# Mutating a nanobody against a CdiI immunity protein

The target is a CdiI immunity protein domain-containing protein from Cytophagales, and the sequence may represent just one domain.

Target sequence: MSLEEQHPSLFQFFAGYFPEADLDGLTDVEVVADFKKKNPQQVVQETQTALKKIPKEDSVLQEIANEANRYFETTEDAWQWVQMIRVELEK

Starting nanobody: QVQLAESGGGLVQPGGSLRLSCSASGGNFIINYWGWYRQAPGKQRELVASIRPGKIEITNYADSVKGRFTISRDNVEKRVYLEMNNLKPEDTAVYYCNAEHLIQLYWGQGTQVTVSS

This is the structural model for those sequences.
Amino acid sequence: MSLEEQHPSLFQFFAGYFPEADLDGLTDVEVVADFKKKNPQQVVQETQTALKKIPKEDSVLQEIANEANRYFETTEDAWQWVQMIRVELEK
Amino acid sequence: QVQLAESGGGLVQPGGSLRLSCSASGGNFIINYWGWYRQAPGKQRELVASIRPGKIEITNYADSVKGRFTISRDNVEKRVYLEMNNLKPEDTAVYYCNAEHLIQLYWGQGTQVTVSS
């Protein structure tokens, strides 16, 4: 089952903001800032909550990376990236 | 710790060309984003060009440099380049590279480009 079907808020976040931002040359920190600026706090909090529930499983992490148009060679790097995004979002 | 070093700056006449280079060292890491920024005296630092090697490699250019500047990278050597053609006095600035590993950003110290008659 796809990320969009199982976790629509995460799909909106990763697929909706990250590839579009690449066209504007944004860094990932800047993408997170843009998401927080454009969304009400409740949406941001829902996304934070969903991020905390992501398991450290390669298939889930690689699907997230794919939707965000990011490449990570290892499960550990993809996991670290997701955790850093979550922390950045919580700032 | 990732360390970045720029080179290739200098003094050039209008219409001339320069090739900037930036290399990453200091560990075993994957660079997910390279950017070239510039800062002229009295102005804010601006993005000049970026390259993101995702599943689909995407480049971005500031409008002021489109058609004149080309960003490229060498994955094996962990380098990024900025080929600058048809340089104008308004391109005078300190040019900085940056690189992203995961979401952490690293910056070089900058290289001066001066375009003057």
């Amino acid at each position: 089952m796809s990320l969009e079907e199982q976790h629509p808020s995460l799909f909106q976040f990763f697929a909706g903001y990250f590839p579009e931002a690449d066209l504007d040359g944004l860094t990932d920190v800047e993408v997170v800032a843009d998401f927080k600026k454009k969304n009400p706090q409740q949406v941001v909090q829902e996304t934070q909550t969903a991020l905390k529930k992501i398991p450290k499983e390669d298939s889930v992490l690689q699907e997230i990376a794919n939707e965000a148009n990011r490449y990570f060679e290892t499960t550990e790097d993809a996991w670290q990236w997701v955790q850093m995004i979550r922390v950045e979002l919580e700032k | 710790q990732v360390q970045l070093a720029e080179s290739g700056g200098g003094l050039v006449q209008p219409g001339g060309s320069l090739r900037l280079s930036c290399s990453a060292s200091g560990g075993n890491f994957i660079i997910n984003y390279w950017g070239w920024y510039r800062q002229a005296p009295g102005k804010q630092r601006e993005l000049v060009a970026s390259i993101r090697p995702g599943k689909i490699e995407i480049t971005n250019y500031a409008d002021s440099v489109k058609g004149r500047f080309t960003i490229s990278r060498d994955n094996v050597e962990k380098r990024v380049y900025l080929e600058m053609n048809n340089l104008k006095p308004e391109d005078t600035a300190v040019y900085y590279c940056n690189a992203e590993h995961l979401i952490q950003l690293y910056w070089g110290q900058g290289t001066q480009v001066t375009v003057s008659s």

Numbering is sequential along each chain, without an antibody scheme. The target's site includes an acidic stretch from Asp22 to Val29, a second segment from Asn66 to Phe72, and a helix bearing Asp77, Trp81, Met84 and Ile85.

The structures here are computed, so every effect on binding is a prediction and not a measurement. Each trial mutates the baseline, the best design up to that point.

## p.Tyr33Arg and p.Ile103Leu

What follows from putting arginine in CDR1 and leucine in CDR3? Predicted binding is greatly improved, and this design becomes the baseline.

Binder Arg33 keeps tyrosine's hydrogen bond to the target's Gly25 backbone and rests against Leu26 and Thr27. Binder Leu103 retains isoleucine's contacts with target Asp28, Met84 and Ile85, and also reaches Val29 and Glu88. Elsewhere, binder Lys55 lets go of target Asn66. Positive charge may suit this acidic region, and leucine may fit the helix better, but their contributions cannot be separated.

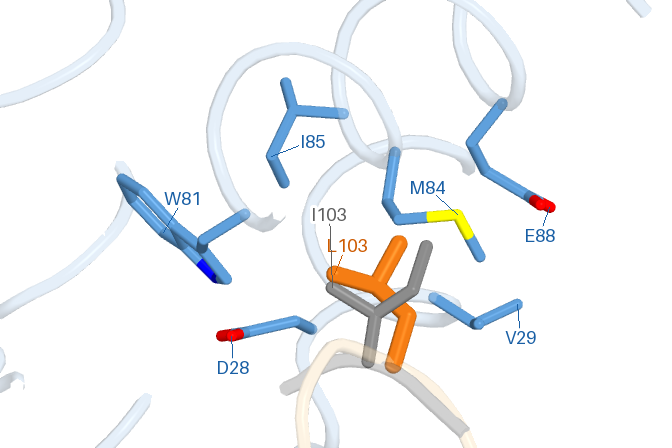
The p.Ile103Leu site, with the old side chain gray, the new one orange, and target residues including Val29, Met84, Ile85 and Glu88 blue. Throughout, dashed lines are the polar contacts of just the one model drawn; the text counts only contacts that most of the models share.

## p.Ser50Gly and p.Leu105Met

How does the binder fare with glycine in CDR2 and methionine in CDR3? It is a poorer predicted binder, so the baseline stays.

Binder Ser50 only grazes target Gly25, and glycine makes no lasting contact. Met105 lies against target Thr27, as leucine does. Binder Asn60, however, loses its contact and backbone hydrogen bond with target Leu23. Added flexibility from either mutation may loosen this edge of the interface.

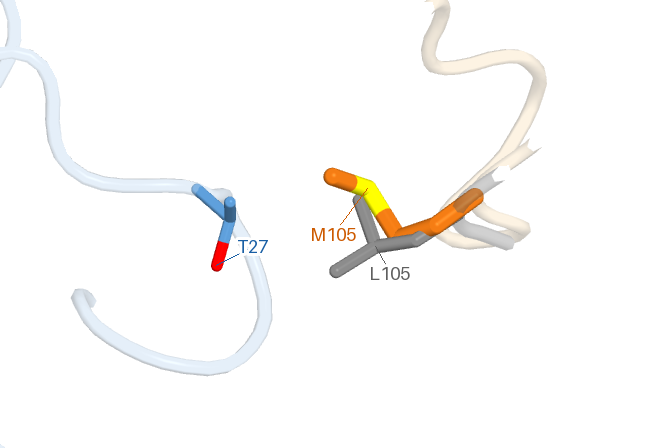
The p.Leu105Met mutation beside target Thr27.

## p.Arg33Asn, p.Ser50Asn and p.Leu102Phe

What do two asparagines and a phenylalanine bring? They are expected to hurt binding badly, and are dropped.

Binder Asn33 gives up arginine's hold on target Gly25, Leu26 and Thr27, while Asn50 still just brushes Gly25. Phe102 adds target Asp77 and Gln80 to leucine's contacts with Phe72 and Trp81. Binder Asn60 again loses its hydrogen bond. Asparagine may be too short for position 33, though no mutation is tested alone here.

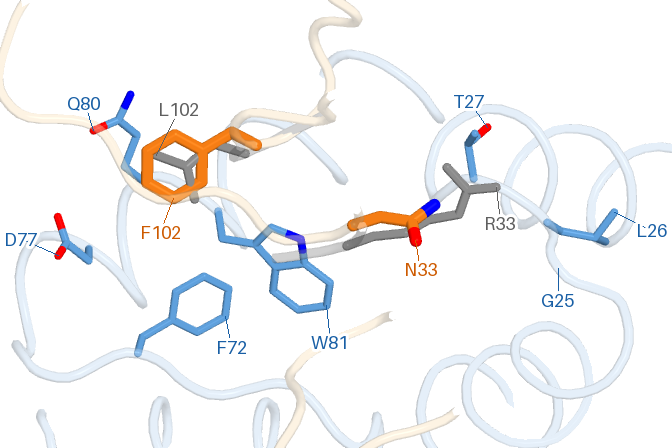
The p.Leu102Phe and p.Arg33Asn mutations, with target Gly25 to Thr27, Phe72, Asp77, Gln80 and Trp81.

## p.Ile58Thr

Does a smaller, more polar residue at this CDR2 position matter? Predicted binding is essentially unchanged, and the baseline keeps isoleucine.

Both side chains sit against target Asp22 and Leu23. Threonine shares isoleucine's branching near the backbone, which may be all this spot needs.

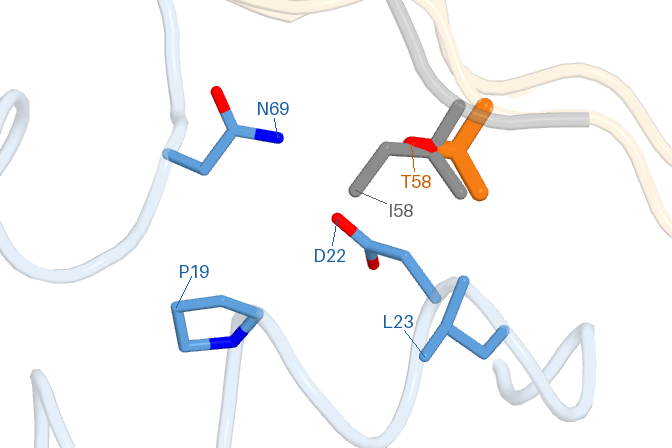
The p.Ile58Thr mutation near target Asp22 and Leu23.

## p.Glu100Phe

What if an aromatic ring replaces the acid in CDR3? Predicted binding is sharply reduced, and glutamate stays.

Binder Glu100 touches target Thr27 and Asp28 and hydrogen-bonds to the Asp28 backbone, despite the like charges. The mutant cannot be placed reliably on the target. Phenylalanine removes the repulsion but cannot form that bond, suggesting that the bond matters more.

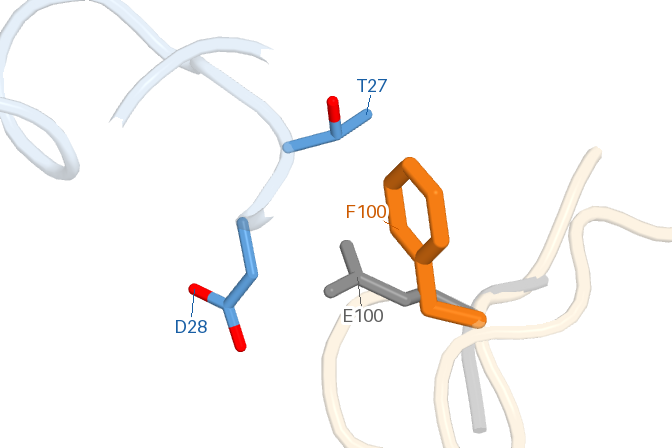
The p.Glu100Phe variant overlaid on the earlier pose, beside target Thr27 and Asp28.

## p.Asn32Asp

What is the effect of turning a CDR1 amide into an acid? The mutation is expected to help, and Asp32 joins the baseline.

Before and after, binder residue 32 makes only glancing contact with target Tyr71 and Phe72. The shape is nearly the same and the charge is new, but the contacts do not explain the gain.

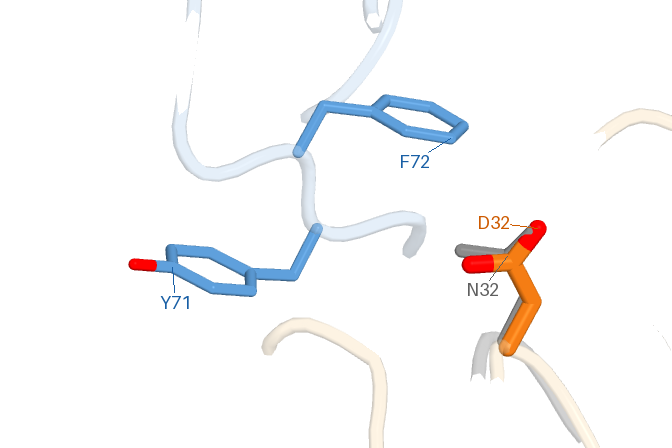
The p.Asn32Asp mutation near target Tyr71 and Phe72.

## p.Asp32Leu and p.Lys55Met

How does the binder respond when two charged residues become hydrophobic? It becomes a much poorer predicted binder, and neither mutation is kept.

In the baseline, Asp32 skims target Tyr71 and Phe72, while Lys55 hydrogen-bonds to target Asn69 through its own backbone. Methionine could in principle keep that bond, yet the model finds no dependable arrangement. Losing the helpful Asp32 may contribute, as may losing a positive charge against an acidic target.

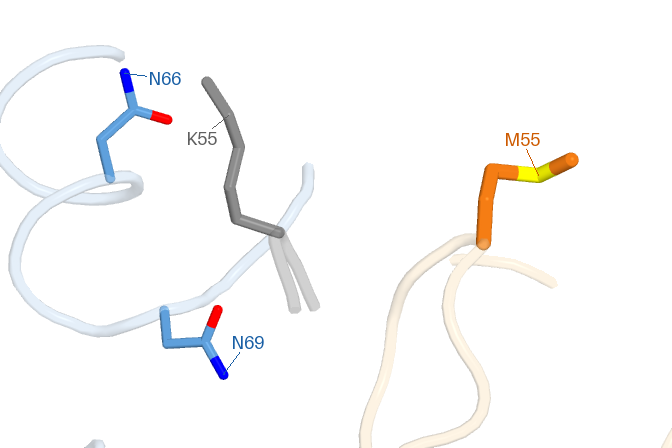
The p.Lys55Met mutation overlaid on the earlier pose, with target Asn66 and Asn69.

## p.Lys55Gln, p.Glu100Arg and p.Leu103Val

What comes of glutamine in CDR2 with arginine and valine in CDR3? Predicted binding is greatly reduced, leaving the baseline in place.

No trustworthy complex emerges. Binder Arg100 might seem a natural partner for target Asp28, but it cannot accept a backbone hydrogen bond as glutamate can. Val103 has less reach than leucine toward target Val29 and Met84, and Gln55 removes a charge near target Asn69. Any of these could be responsible.

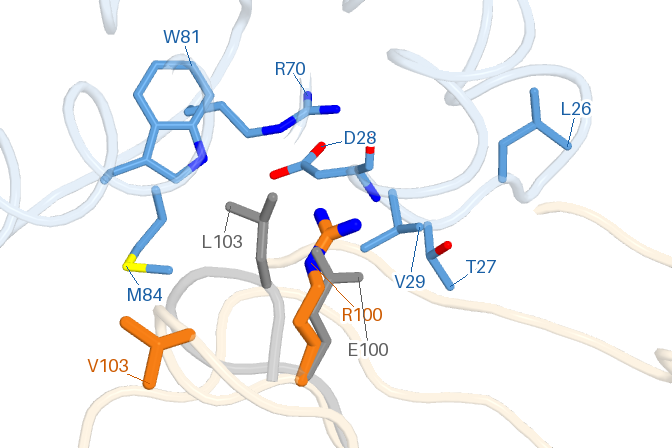
The p.Leu103Val and p.Glu100Arg mutations overlaid on the earlier pose, with target Thr27, Asp28, Val29 and Met84.

## p.Glu100Tyr

What happens with a hydroxyl-bearing ring at position 100? It is expected to hurt severely, so the baseline holds.

The binder's placement becomes uncertain. Tyrosine can form hydrogen bonds, but its hydroxyl sits beyond a bulky, rigid ring and probably cannot meet the target's Asp28 backbone where glutamate does.

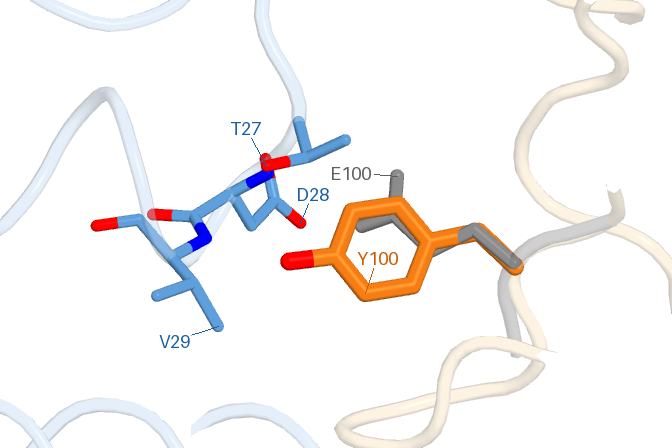
The p.Glu100Tyr variant overlaid on the earlier pose, beside target Thr27, Asp28 and Val29.

## p.Leu103Gln

How does a polar side chain of similar size do at position 103? It gives a far poorer predicted binder, and leucine remains.

Binder Leu103 nestles among target Val29, Met84 and Ile85, flanked by Asp28 and Glu88. With glutamine, the model settles on no convincing pose. An amide likely pays to shed water in this hydrophobic patch and gets little in return.

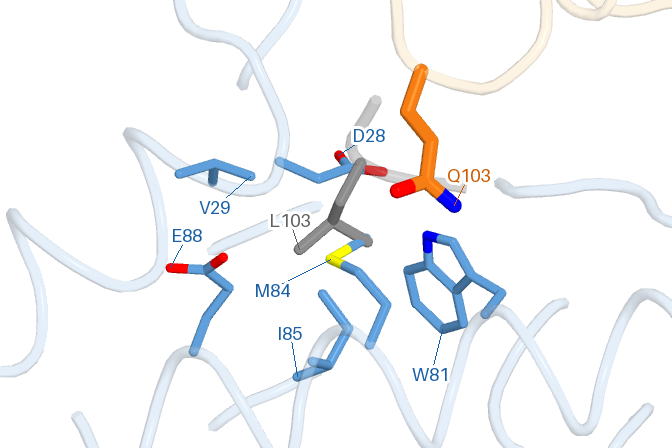
The p.Leu103Gln mutation among target Val29, Trp81, Met84 and Ile85.

## p.Asp32Asn, p.Arg33Tyr and p.Ile58Thr

What if two starting residues return alongside threonine at 58? Predicted binding is reduced, and the baseline is retained.

Binder Asn32 gains a hydrogen bond to the target's Tyr71 backbone, and Glu100 gains one to the Val29 backbone. Tyr33 keeps the bond to target Gly25, and Thr58 still meets Asp22 and Leu23. Extra hydrogen bonds thus guarantee nothing. Since p.Ile58Thr alone is neutral and p.Asn32Asp alone helps, losing Asp32 is a plausible cause, with the role of Arg33 unresolved.

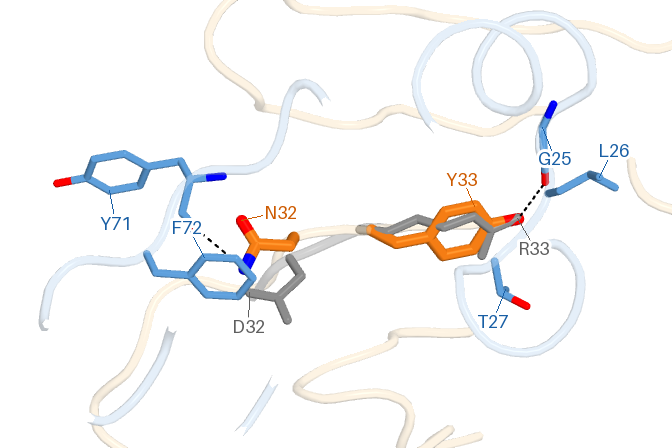
The p.Arg33Tyr and p.Asp32Asn mutations, with target Gly25 to Thr27, Tyr71 and Phe72.

## p.Ser50Asn, p.Gly54Asp and p.Leu103Ile

What results from two larger CDR2 residues and isoleucine back at 103? The combination is expected to hurt greatly, and is set aside.

The mutant has no reliable docked position. In the baseline, binder Ser50 lightly touches target Gly25, and Gly54 lies near target Asn69, Arg70 and Tyr71. Larger residues could crowd these spots or strain the loop. Ile103 may give up some of leucine's reach, although the starting design does dock with it.

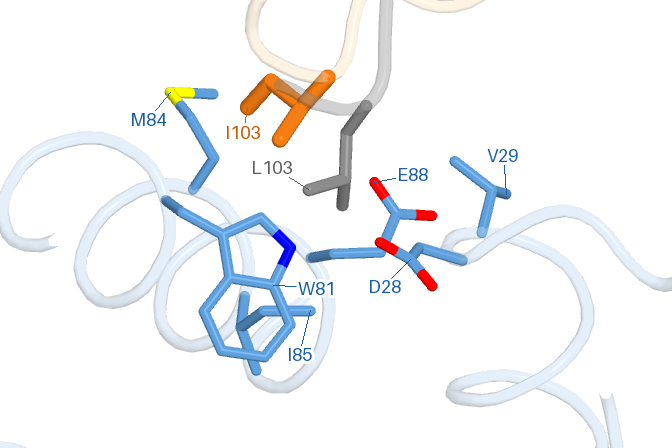
The p.Leu103Ile mutation overlaid on the earlier pose, with target Val29, Met84, Ile85 and Glu88.

## p.Glu100Asp

What changes when the acid at position 100 is one carbon shorter? Predicted binding is strongly reduced, so Glu100 is kept.

Binder Asp100 loses the contact with target Thr27 and the hydrogen bond to the Asp28 backbone, yet stays near Asp28's negative charge. It appears to bear glutamate's cost without having the length to earn the benefit.

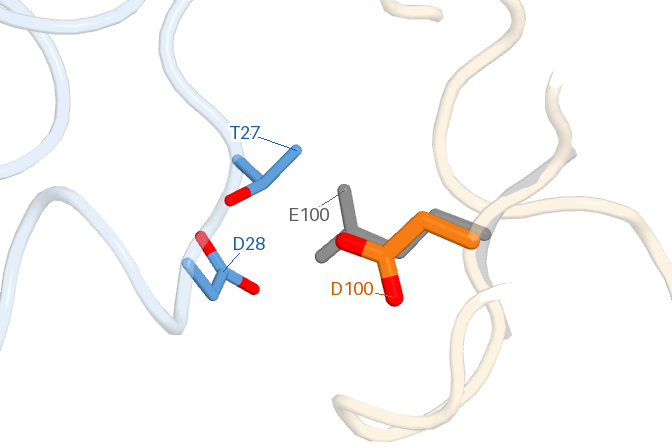
The p.Glu100Asp mutation beside target Thr27 and Asp28.

## p.Ile30Ser, p.Pro53Arg and p.His101Arg

How does one mutation in each CDR play out? The result is a better predicted binder, and all three enter the baseline.

Binder Ser30 drops isoleucine's contact with target Glu73. Arg53 leans on target Tyr71, where proline has no stable contact. Arg101 forms a salt bridge with target Asp77, which histidine only grazes. Long, positive side chains plausibly suit an aromatic ring and an acid, but the gain belongs to the set.

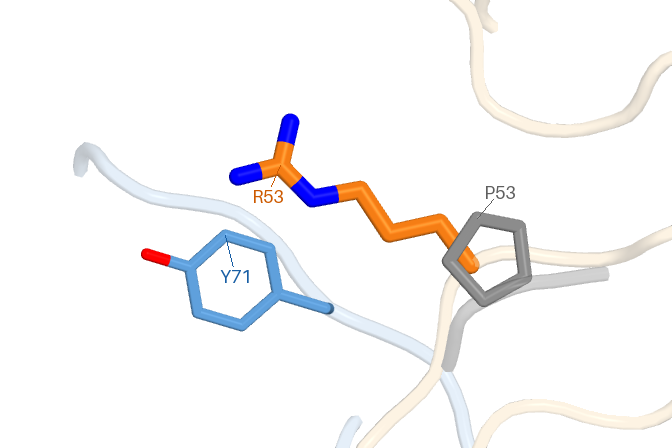
The p.Pro53Arg mutation beside target Tyr71.

## p.Glu100Lys

What does reversing the charge at position 100 do on its own? It is expected to hurt considerably, and the baseline stands.

No credible pose is found, although lysine could attract target Asp28. Unlike glutamate, it cannot accept a hydrogen bond from that residue's backbone. Every replacement tried here fits the inference that this position needs an acceptor at the right distance.

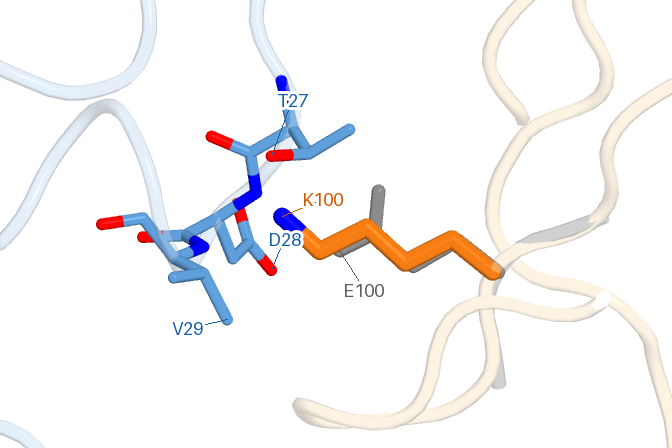
The p.Glu100Lys variant overlaid on the earlier pose, beside target Thr27, Asp28 and Val29.

## p.Leu102Arg

What about arginine at position 102? Predicted binding is heavily reduced, and the mutation is not carried forward.

Binder Leu102 rests on target Phe72 and Trp81, and with arginine the complex is no longer modeled with confidence. Although target Asp77 is close, this aromatic surface seems to prefer a compact hydrophobic partner.

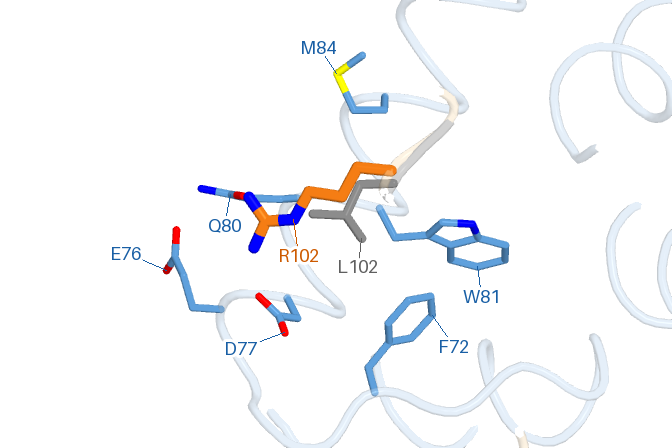
The p.Leu102Arg variant overlaid on the earlier pose, with target Phe72, Asp77 and Trp81.

## The resulting design and what the target wants

The best design carries p.Ile30Ser, p.Asn32Asp, p.Tyr33Arg, p.Pro53Arg, p.His101Arg and p.Ile103Leu. It is a far better predicted binder than the start, with a confidently modeled interface.

Final nanobody: QVQLAESGGGLVQPGGSLRLSCSASGGNFSIDRWGWYRQAPGKQRELVASIRRGKIEITNYADSVKGRFTISRDNVEKRVYLEMNNLKPEDTAVYYCNAERLLQLYWGQGTQVTVSS

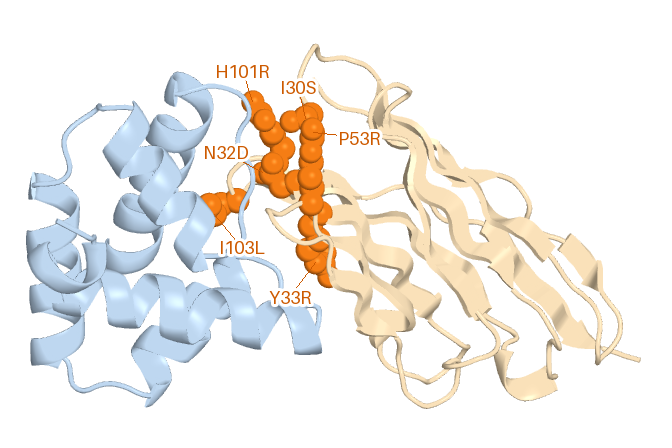
The whole final complex, with the target pale blue, the binder pale orange and side chains that differ from the start as orange spheres.

In the binder's CDR3, the predictions favor glutamate at 100 to reach the target's Asp28 backbone, leucine at 102 against Phe72 and Trp81, and leucine at 103 among Val29, Met84 and Ile85.

Around this core, they favor aspartate over asparagine at binder position 32 and a long side chain at 33 that can bond to the target's Gly25 backbone. Arg53 by target Tyr71 and Arg101 by target Asp77 are supported only as part of a group. Position 58 accepts isoleucine or threonine. Binder Arg52, salt-bridged to target Asp22 and Asp28, and Asn60, bonded to the Leu23 backbone, also carry the modeled interface, though neither is mutated in any trial.

The predictions argue against shortening Glu100, making it aromatic or reversing its charge, and against arginine at 102 or glutamine at 103. Although the target is acidic, added positive charge is not favored where it displaces a backbone hydrogen bond or a hydrophobic contact.